# Reading an antibody interface with a DUF3813 protein

The target is a small DUF3813 domain-containing protein from the Bacillaceae. The site considered here consists of two helical stretches and the short loop between them.

Target sequence: MEKNLFENARDAVNRFTQRRGGKHDATSQHDMEAAKQAIQSAYSQCSQQEKQQLQQFEQEVESHHNNLQ

The binder is an antibody Fv, made of paired heavy and light variable domains.

Starting sequences: VH: EVQLVESGGGLVQPGGSLRLSCAASGFTDNNYVDNWVRQAPGKGLEWVGEILGSLLFQTTHYAESVKGRFTISRDDSKNSLYLQMNSLKTEDTAVYYCARLDLITDENGIQRMFLDPWGQGTTVTVSS VL: DIVMTQTPLSLSVTPGQPASISCKSSQSLVDSDGIIQLNWVLQKPGQSPQRLIYEASNRDSGVPDRFSGSGSGTDFTLKISRVEAEDVGVYYCMQSFYRPTFGQGTKLEIK

Structure prediction before any mutation:
Amino acid sequence: MEKNLFENARDAVNRFTQRRGGKHDATSQHDMEAAKQAIQSAYSQCSQQEKQQLQQFEQEVESHHNNLQ
Amino acid sequence: EVQLVESGGGLVQPGGSLRLSCAASGFTDNNYVDNWVRQAPGKGLEWVGEILGSLLFQTTHYAESVKGRFTISRDDSKNSLYLQMNSLKTEDTAVYYCARLDLITDENGIQRMFLDPWGQGTTVTVSS
Amino acid sequence: DIVMTQTPLSLSVTPGQPASISCKSSQSLVDSDGIIQLNWVLQKPGQSPQRLIYEASNRDSGVPDRFSGSGSGTDFTLKISRVEAEDVGVYYCMQSFYRPTFGQGTKLEIK
Repeated sequence: MEKNLFENARDAVNRFTQRRGGKHDATSQHDMEAAKQAIQSAYSQCSQQEKQQLQQFEQEVESHHNNLQ
Repeated sequence: EVQLVESGGGLVQPGGSLRLSCAASGFTDNNYVDNWVRQAPGKGLEWVGEILGSLLFQTTHYAESVKGRFTISRDDSKNSLYLQMNSLKTEDTAVYYCARLDLITDENGIQRMFLDPWGQGTTVTVSS
Repeated sequence: DIVMTQTPLSLSVTPGQPASISCKSSQSLVDSDGIIQLNWVLQKPGQSPQRLIYEASNRDSGVPDRFSGSGSGTDFTLKISRVEAEDVGVYYCMQSFYRPTFGQGTKLEIK
């Protein structure tokens, strides 16, 4: 299997944004940084369609982060 | 309507450097993907590189022929795209265009992408 | 990168006659939404490239209906039903599935 960098980003974003509790803590911070790194990595080999979806993932991460604070 | 105007072309010796600018007028959105495309005299179109207008990153990608020598950047405050060209070679001689990827969401939520508009081009000549 | 191959590279046509240009991609251009990421671009002499056809078959605004595009997957065709003098220039197919790549171009001339 060639693990799709785009799918890695989707999974990491979901892990961060679907966390229960709504707190800013060390685990939430770790998941946020992992999501950002996964998104950045996915840009290196993505289709134009995937680029648009990655930009949406960035919005989701930022929006969820602002809700924790 | 968005319009793109390239500038900064000229004559330069091999090994030299030159910086191209692309000024955007009209409406600009951070979700655009901006591209540089070039055309050598009497030849076809060649993609040079892109910069993504994203919230968290300004990711760039380059054609193998220019990787390590060319750098794309944006200045959102001036609504401008730049192409820094270093270690120029005679095969870099071309008309350079900037081009923008438009994002259109139709009534069903399907995103459609077009590489339009194009600038008018600026000529770079690399020669002794 | 997706390789785009055009044939013919040069075409000389009597006014009023049809013209046909073929474009092949090294892999499918149909994305996950079923959108065909194939474009046709015309560069008239002394001008910047301008889009003619998007999504393989859709004419851009202002493009005469004598231009038609067809194809899916990896095989695409641009047809001009009756060539006019204003149609001279170089025609490129271009994929927008990944970072854009272009065919070699087809130069259309009037006999």

All structures and outcomes here are computed rather than measured, so a change in binding reflects how a structure prediction rates that mutant's interface. Numbering is sequential along each chain rather than by an antibody scheme. Each mutant is built on and compared with the parent sequence, meaning the best design so far.

## Heavy CDR2 and the target helices

The first mutant combines heavy Leu52→Asp, Gly53→Ala and Leu55→Asn with light Asp33→Tyr. The starting antibody cannot be placed reliably on the target, so the old residues have no assignable partners. Note on these replacements: predicted binding goes down. The mutant's placement is also uncertain, so contacts cannot explain the result.

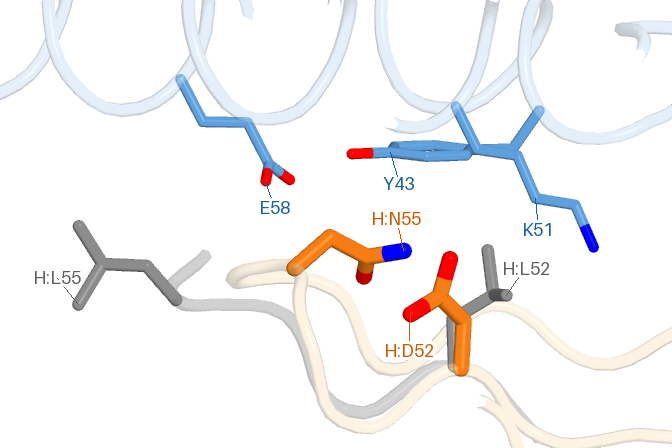
Heavy Leu55→Asn and Leu52→Asp near target Tyr43, Lys51 and Glu58, with the old binder laid onto the new pose, old side chains gray, new ones orange and target residues blue. Throughout, dashed lines are the polar contacts of just the one model drawn; the description keeps to bonds found in a majority of the models.

Heavy Leu56→Trp enlarges a residue that likewise has no assignable partners. Modeled alone, it appears to enhance binding greatly, and the mutant becomes the parent sequence. The tryptophan lies against target Lys36, Ile39, Glu58 and Val61, hydrogen-bonds to target Glu62, and bonds through its backbone to target Glu58. Its broad ring probably anchors the loop by spanning both helices while offering a polar NH group.

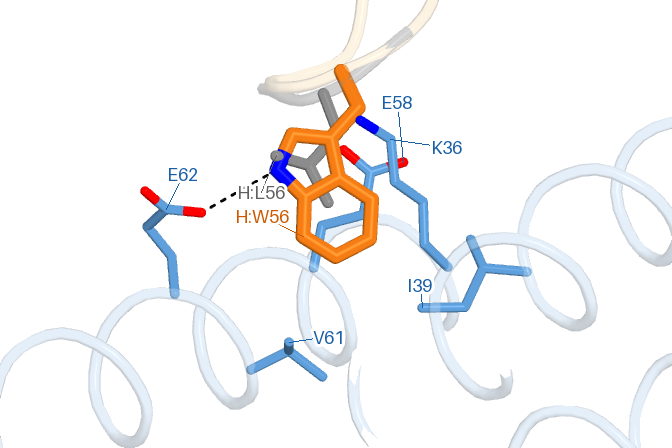
Heavy Leu56→Trp with target Lys36, Ile39, Glu58, Val61 and Glu62.

Heavy Ser54→Asn changes a residue that hydrogen-bonds to target Glu58. When it is introduced, the predicted complex is far weaker. The antibody no longer settles into a dependable position, suggesting that the longer amide fits poorly where a small hydroxyl sits.

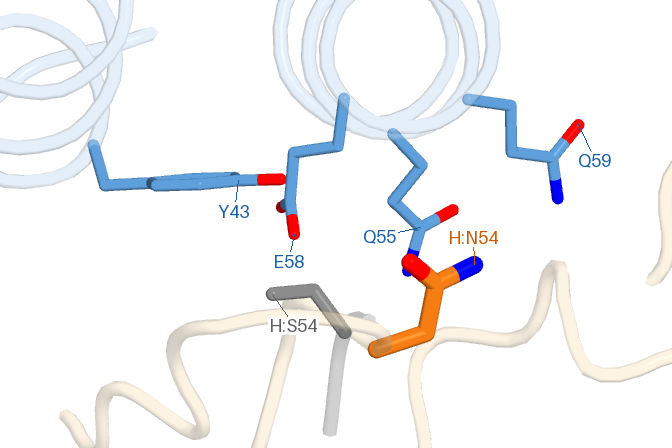
Heavy Ser54→Asn with target Tyr43, Gln55, Glu58 and Gln59.

## Heavy and light loops across the site

Heavy Ser54→Thr comes with heavy Ile104→Tyr and light Asp31→Asn. The serine bonds to target Glu58, the isoleucine has no consistent partner, and the aspartate rests against target Gln49. Note on this combination: predicted binding goes up sharply, and all three replacements enter the parent sequence.

Heavy Thr54 keeps the hydrogen bond and adds packing against target Tyr43 and Gln55, plausibly through its extra methyl group. The backbone of heavy Tyr104 bonds to target Gln52, while light Asn31 stays against target Gln49, now joined by heavy Gln111. No single replacement can take the credit.

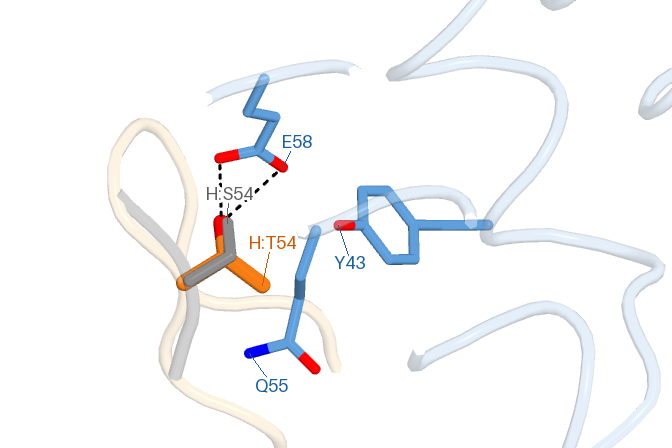
Heavy Ser54→Thr with target Tyr43, Gln55 and Glu58.

The next mutant carries heavy Asn31→Tyr, Phe57→Met and Thr59→Glu with light Asn31→Arg. In the parent sequence, heavy Asn31 touches target Gln55, heavy Thr59 touches target Tyr43, and light Asn31 touches target Gln49. The phenylalanine covers target Lys36, Gln40, Tyr43 and Glu58. As modeled, this set appears to impair binding severely.

Of the ring's partners, methionine retains only target Gln40, and heavy Thr54 and Trp56 lose their hydrogen bonds to target Glu58. These losses may outweigh the new reach of heavy Tyr31 to target Lys51 and Gln52.

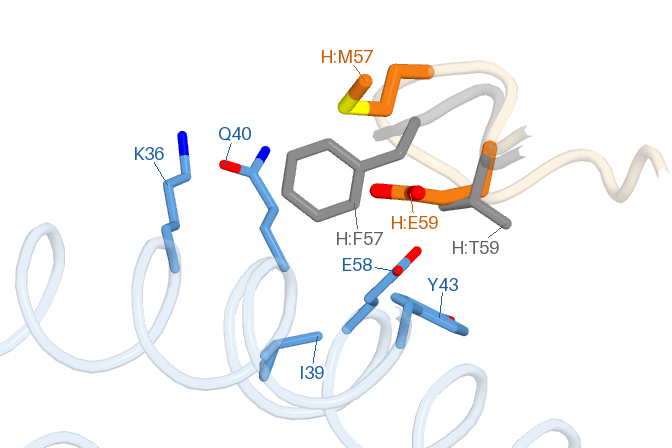
Heavy Phe57→Met and Thr59→Glu with target Lys36, Ile39, Gln40, Tyr43 and Glu58.

Heavy Asn31→Pro, Gln58→Thr and Tyr104→His are combined with light Phe97→Tyr. The asparagine touches target Gln55, the glutamine has no regular partner, and the heavy tyrosine's backbone bonds to target Gln52. The phenylalanine rests on target Ser47 and pairs backbone to backbone with target Gln48. When these four are introduced, the predicted complex is tighter, and they are carried forward.

Light Tyr97 preserves the old contacts, heavy Pro31 and His104 only graze their partners, and heavy Thr58 still has none. Heavy Leu103 shifts its packing from target Gln52 to Gln48. The contacts do not readily explain the gain.

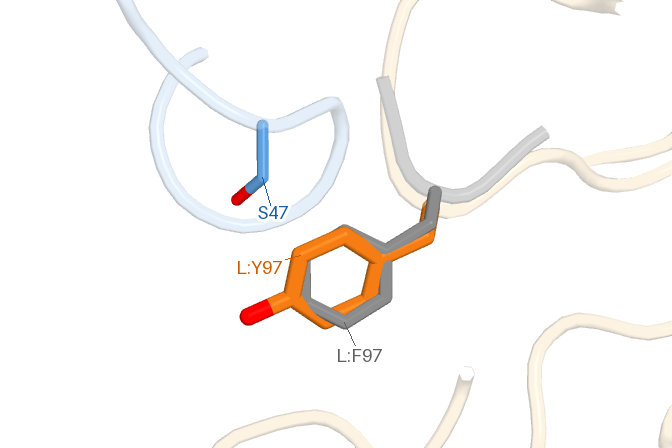
Light Phe97→Tyr beside target Ser47.

## Around the target's connecting loop

Heavy Gly53→Arg and Leu101→Pro accompany light Ser32→Val and Tyr98→His. The glycine grazes target Gln55, the leucine meets target Gln48, and the serine hydrogen-bonds to target Gln49. The tyrosine covers target Cys46 and Ser47 while its backbone bonds to target Gln48. Note on this group: predicted binding goes down.

Neither new heavy residue holds a contact, light Val32 keeps only its backbone bond, and light His98 loses target Cys46. Removing the leucine's packing and the serine's hydroxyl may both contribute.

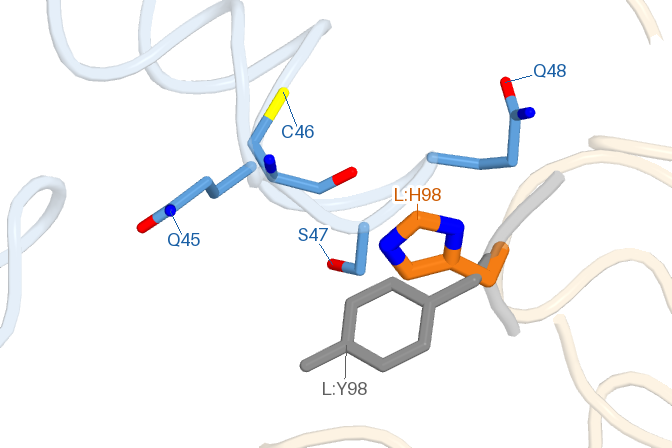
Light Tyr98→His with target Gln45, Cys46, Ser47 and Gln48.

Light Tyr98→Lys changes only that tyrosine over target Cys46 and Ser47. In the model, it appears to leave binding essentially unaffected, so the parent sequence stands. Lysine loses target Cys46 but keeps target Ser47 and the backbone bond to target Gln48, suggesting that the ring is dispensable.

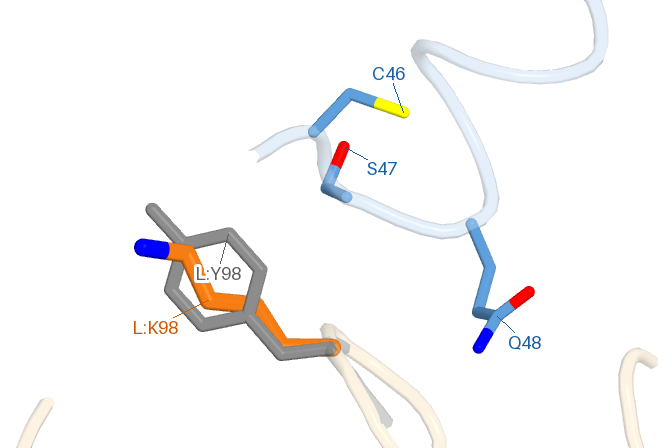
Light Tyr98→Lys with target Cys46, Ser47 and Gln48.

Light Tyr98→Ser, at the same loop contact, joins heavy Glu50→Gly, Thr54→Gln and Leu103→Asn. The glutamate forms a salt bridge with target Lys51, and the threonine engages target Tyr43, Gln55 and Glu58. The leucine touches target Gln48 and bonds by its backbone to target Gln52. With these introduced, the predicted complex is much weaker.

No reliable placement remains. The lost charge pair is a plausible cause, as is another long amide at heavy position 54, but their effects cannot be separated.

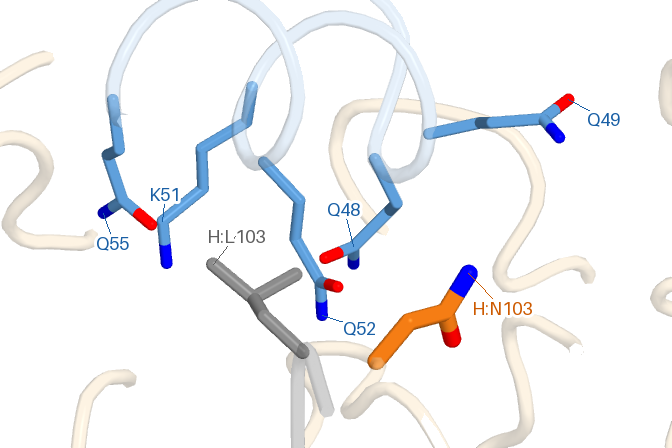
Heavy Leu103→Asn with target Gln48, Gln49, Lys51, Gln52 and Gln55.

## Heavy CDR3 and the target glutamines

Heavy Gln111→Asn shortens a residue that now only brushes target Gln49. Note on this replacement: predicted binding stays about level, and the parent sequence is kept. Asparagine lightly touches target Gln49 and Gln52, consistent with a peripheral position.

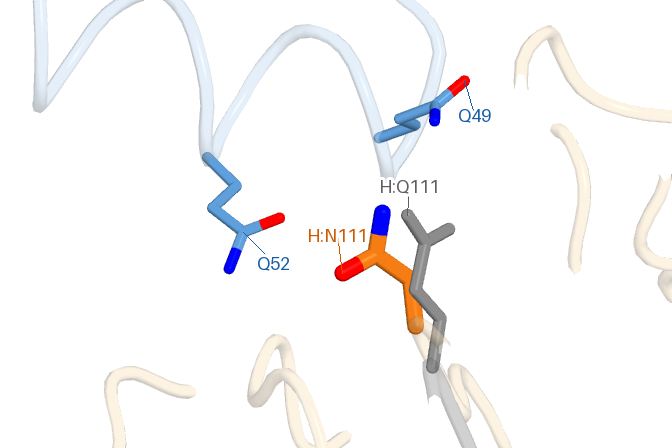
Heavy Gln111→Asn with target Gln49 and Gln52.

Heavy Met113→Asn replaces a side chain lying against target Gln48 and Gln49. Modeled by itself, it appears to make little difference to binding and is not adopted. Asparagine only skims target Gln48, but new hydrogen bonds from heavy His104 to target Gln52 and from heavy Gln111 to target Gln49 may compensate.

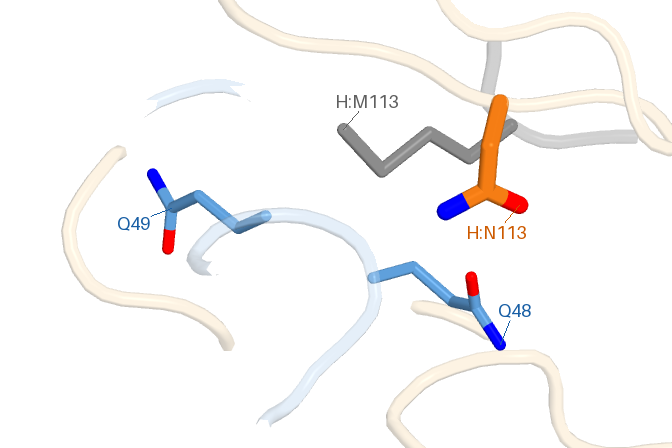
Heavy Met113→Asn with target Gln48 and Gln49.

## The target Tyr43 patch and the surrounding antibody loops

Heavy Val33→Ala, Phe57→Gly and Met113→Gln come with light Tyr97→Gln. The valine grazes target Gln48 and Lys51, and the phenylalanine covers target Gln40, Tyr43 and Glu58. The methionine meets target Gln48 and Gln49, and the tyrosine engages target Ser47 and Gln48. When all four are introduced, the predicted complex is far weaker. Its arrangement becomes uncertain, perhaps because packing is stripped from separate parts of the interface at once.

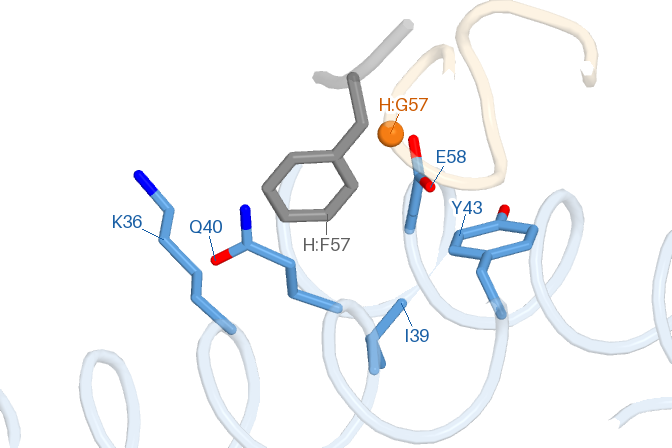
Heavy Phe57→Gly with target Lys36, Ile39, Gln40, Tyr43 and Glu58, the mutant laid onto the earlier design's pose.

Another mutant combines heavy Leu52→Ile, Phe57→Met and Thr105→Val with light Pro100→Leu. The phenylalanine covers the patch just described, and the leucine touches target Tyr43 and Lys51. The threonine hydrogen-bonds to target Gln52, and the proline brushes target Gln48. Note on this set: predicted binding goes down steeply.

Heavy Ile52 and light Leu100 keep the old contacts, but heavy Val105 has no hydroxyl and loses its partner. Heavy Met57 again holds only target Gln40, and heavy Trp56 loses its backbone bond to target Glu58. Either region could account for the decline.

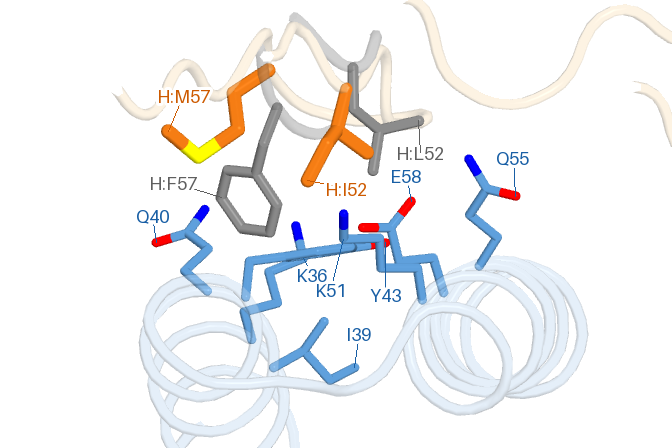
Heavy Phe57→Met and Leu52→Ile with target residues including Gln40, Tyr43, Lys51 and Glu58.

Heavy Met113→Asn returns with light Leu29→Val, Asp33→Gln and Ala56→Val. The methionine touches target Gln48 and Gln49, the aspartate hydrogen-bonds to target Gln49, and the others lack stable contacts. As modeled, the combination appears to leave binding much the same and is not carried forward. Heavy Asn113 and light Gln33 make only glancing contact, possibly offset by new bonds from heavy Gln111 to target Gln49 and Gln53.

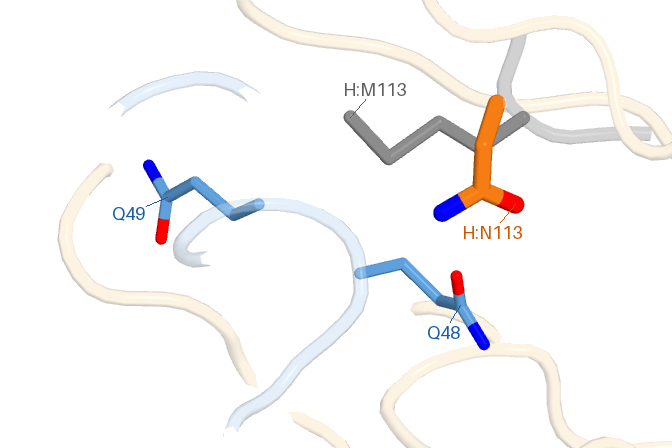
Heavy Met113→Asn beside target Gln48 and Gln49.

Heavy Phe57→Gly, now alone, removes the ring lying on target Gln40, Tyr43 and Glu58. When it is introduced, the predicted complex is weaker. Glycine makes no lasting contact, and heavy Thr54 and Trp56 lose their hydrogen bonds to target Glu58. The ring probably both covers the target and positions its neighbors.

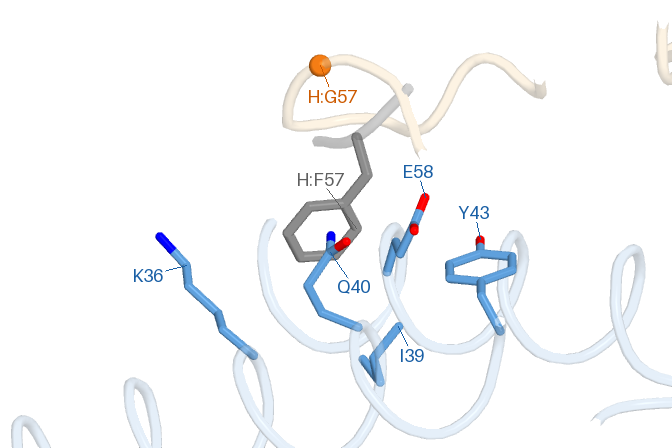
Heavy Phe57→Gly with target Lys36, Ile39, Gln40, Tyr43 and Glu58.

## The whole interface

The best design, predicted to bind far better than the start, carries heavy Asn31→Pro, Ser54→Thr, Leu56→Trp, Gln58→Thr and Ile104→His with light Asp31→Asn and Phe97→Tyr.

Its sequences: VH: EVQLVESGGGLVQPGGSLRLSCAASGFTDNPYVDNWVRQAPGKGLEWVGEILGTLWFTTTHYAESVKGRFTISRDDSKNSLYLQMNSLKTEDTAVYYCARLDLHTDENGIQRMFLDPWGQGTTVTVSS VL: DIVMTQTPLSLSVTPGQPASISCKSSQSLVNSDGIIQLNWVLQKPGQSPQRLIYEASNRDSGVPDRFSGSGSGTDFTLKISRVEAEDVGVYYCMQSYYRPTFGQGTKLEIK

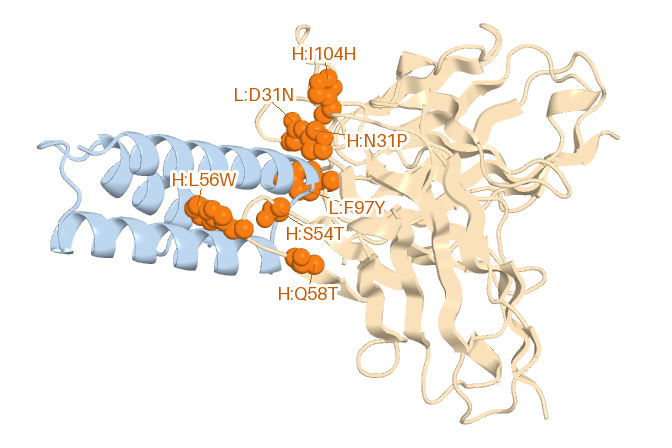
The whole final complex, with the target pale blue, the binder pale orange and side chains that differ from the start as orange spheres.

The predictions favor an aromatic heavy CDR2 against the target helices, with tryptophan at 56 spanning them and phenylalanine at 57 over target Tyr43. They also favor a small hydroxyl-bearing residue at heavy 54, facing target Glu58. Heavy Glu50 pairs with target Lys51 and heavy Thr105 bonds to target Gln52, while heavy Leu101 and Leu103 cover target Gln48, although none of these is tested alone.

Across the site, light positions 97 and 98 hold target Gln48 through their backbones, and polar residues at light 31 to 33 meet target Gln49. The predictions tolerate lysine at light 98 and asparagine at heavy 111 or 113. They argue against asparagine at heavy 54, losing the ring at heavy 57, and removing several established contacts together.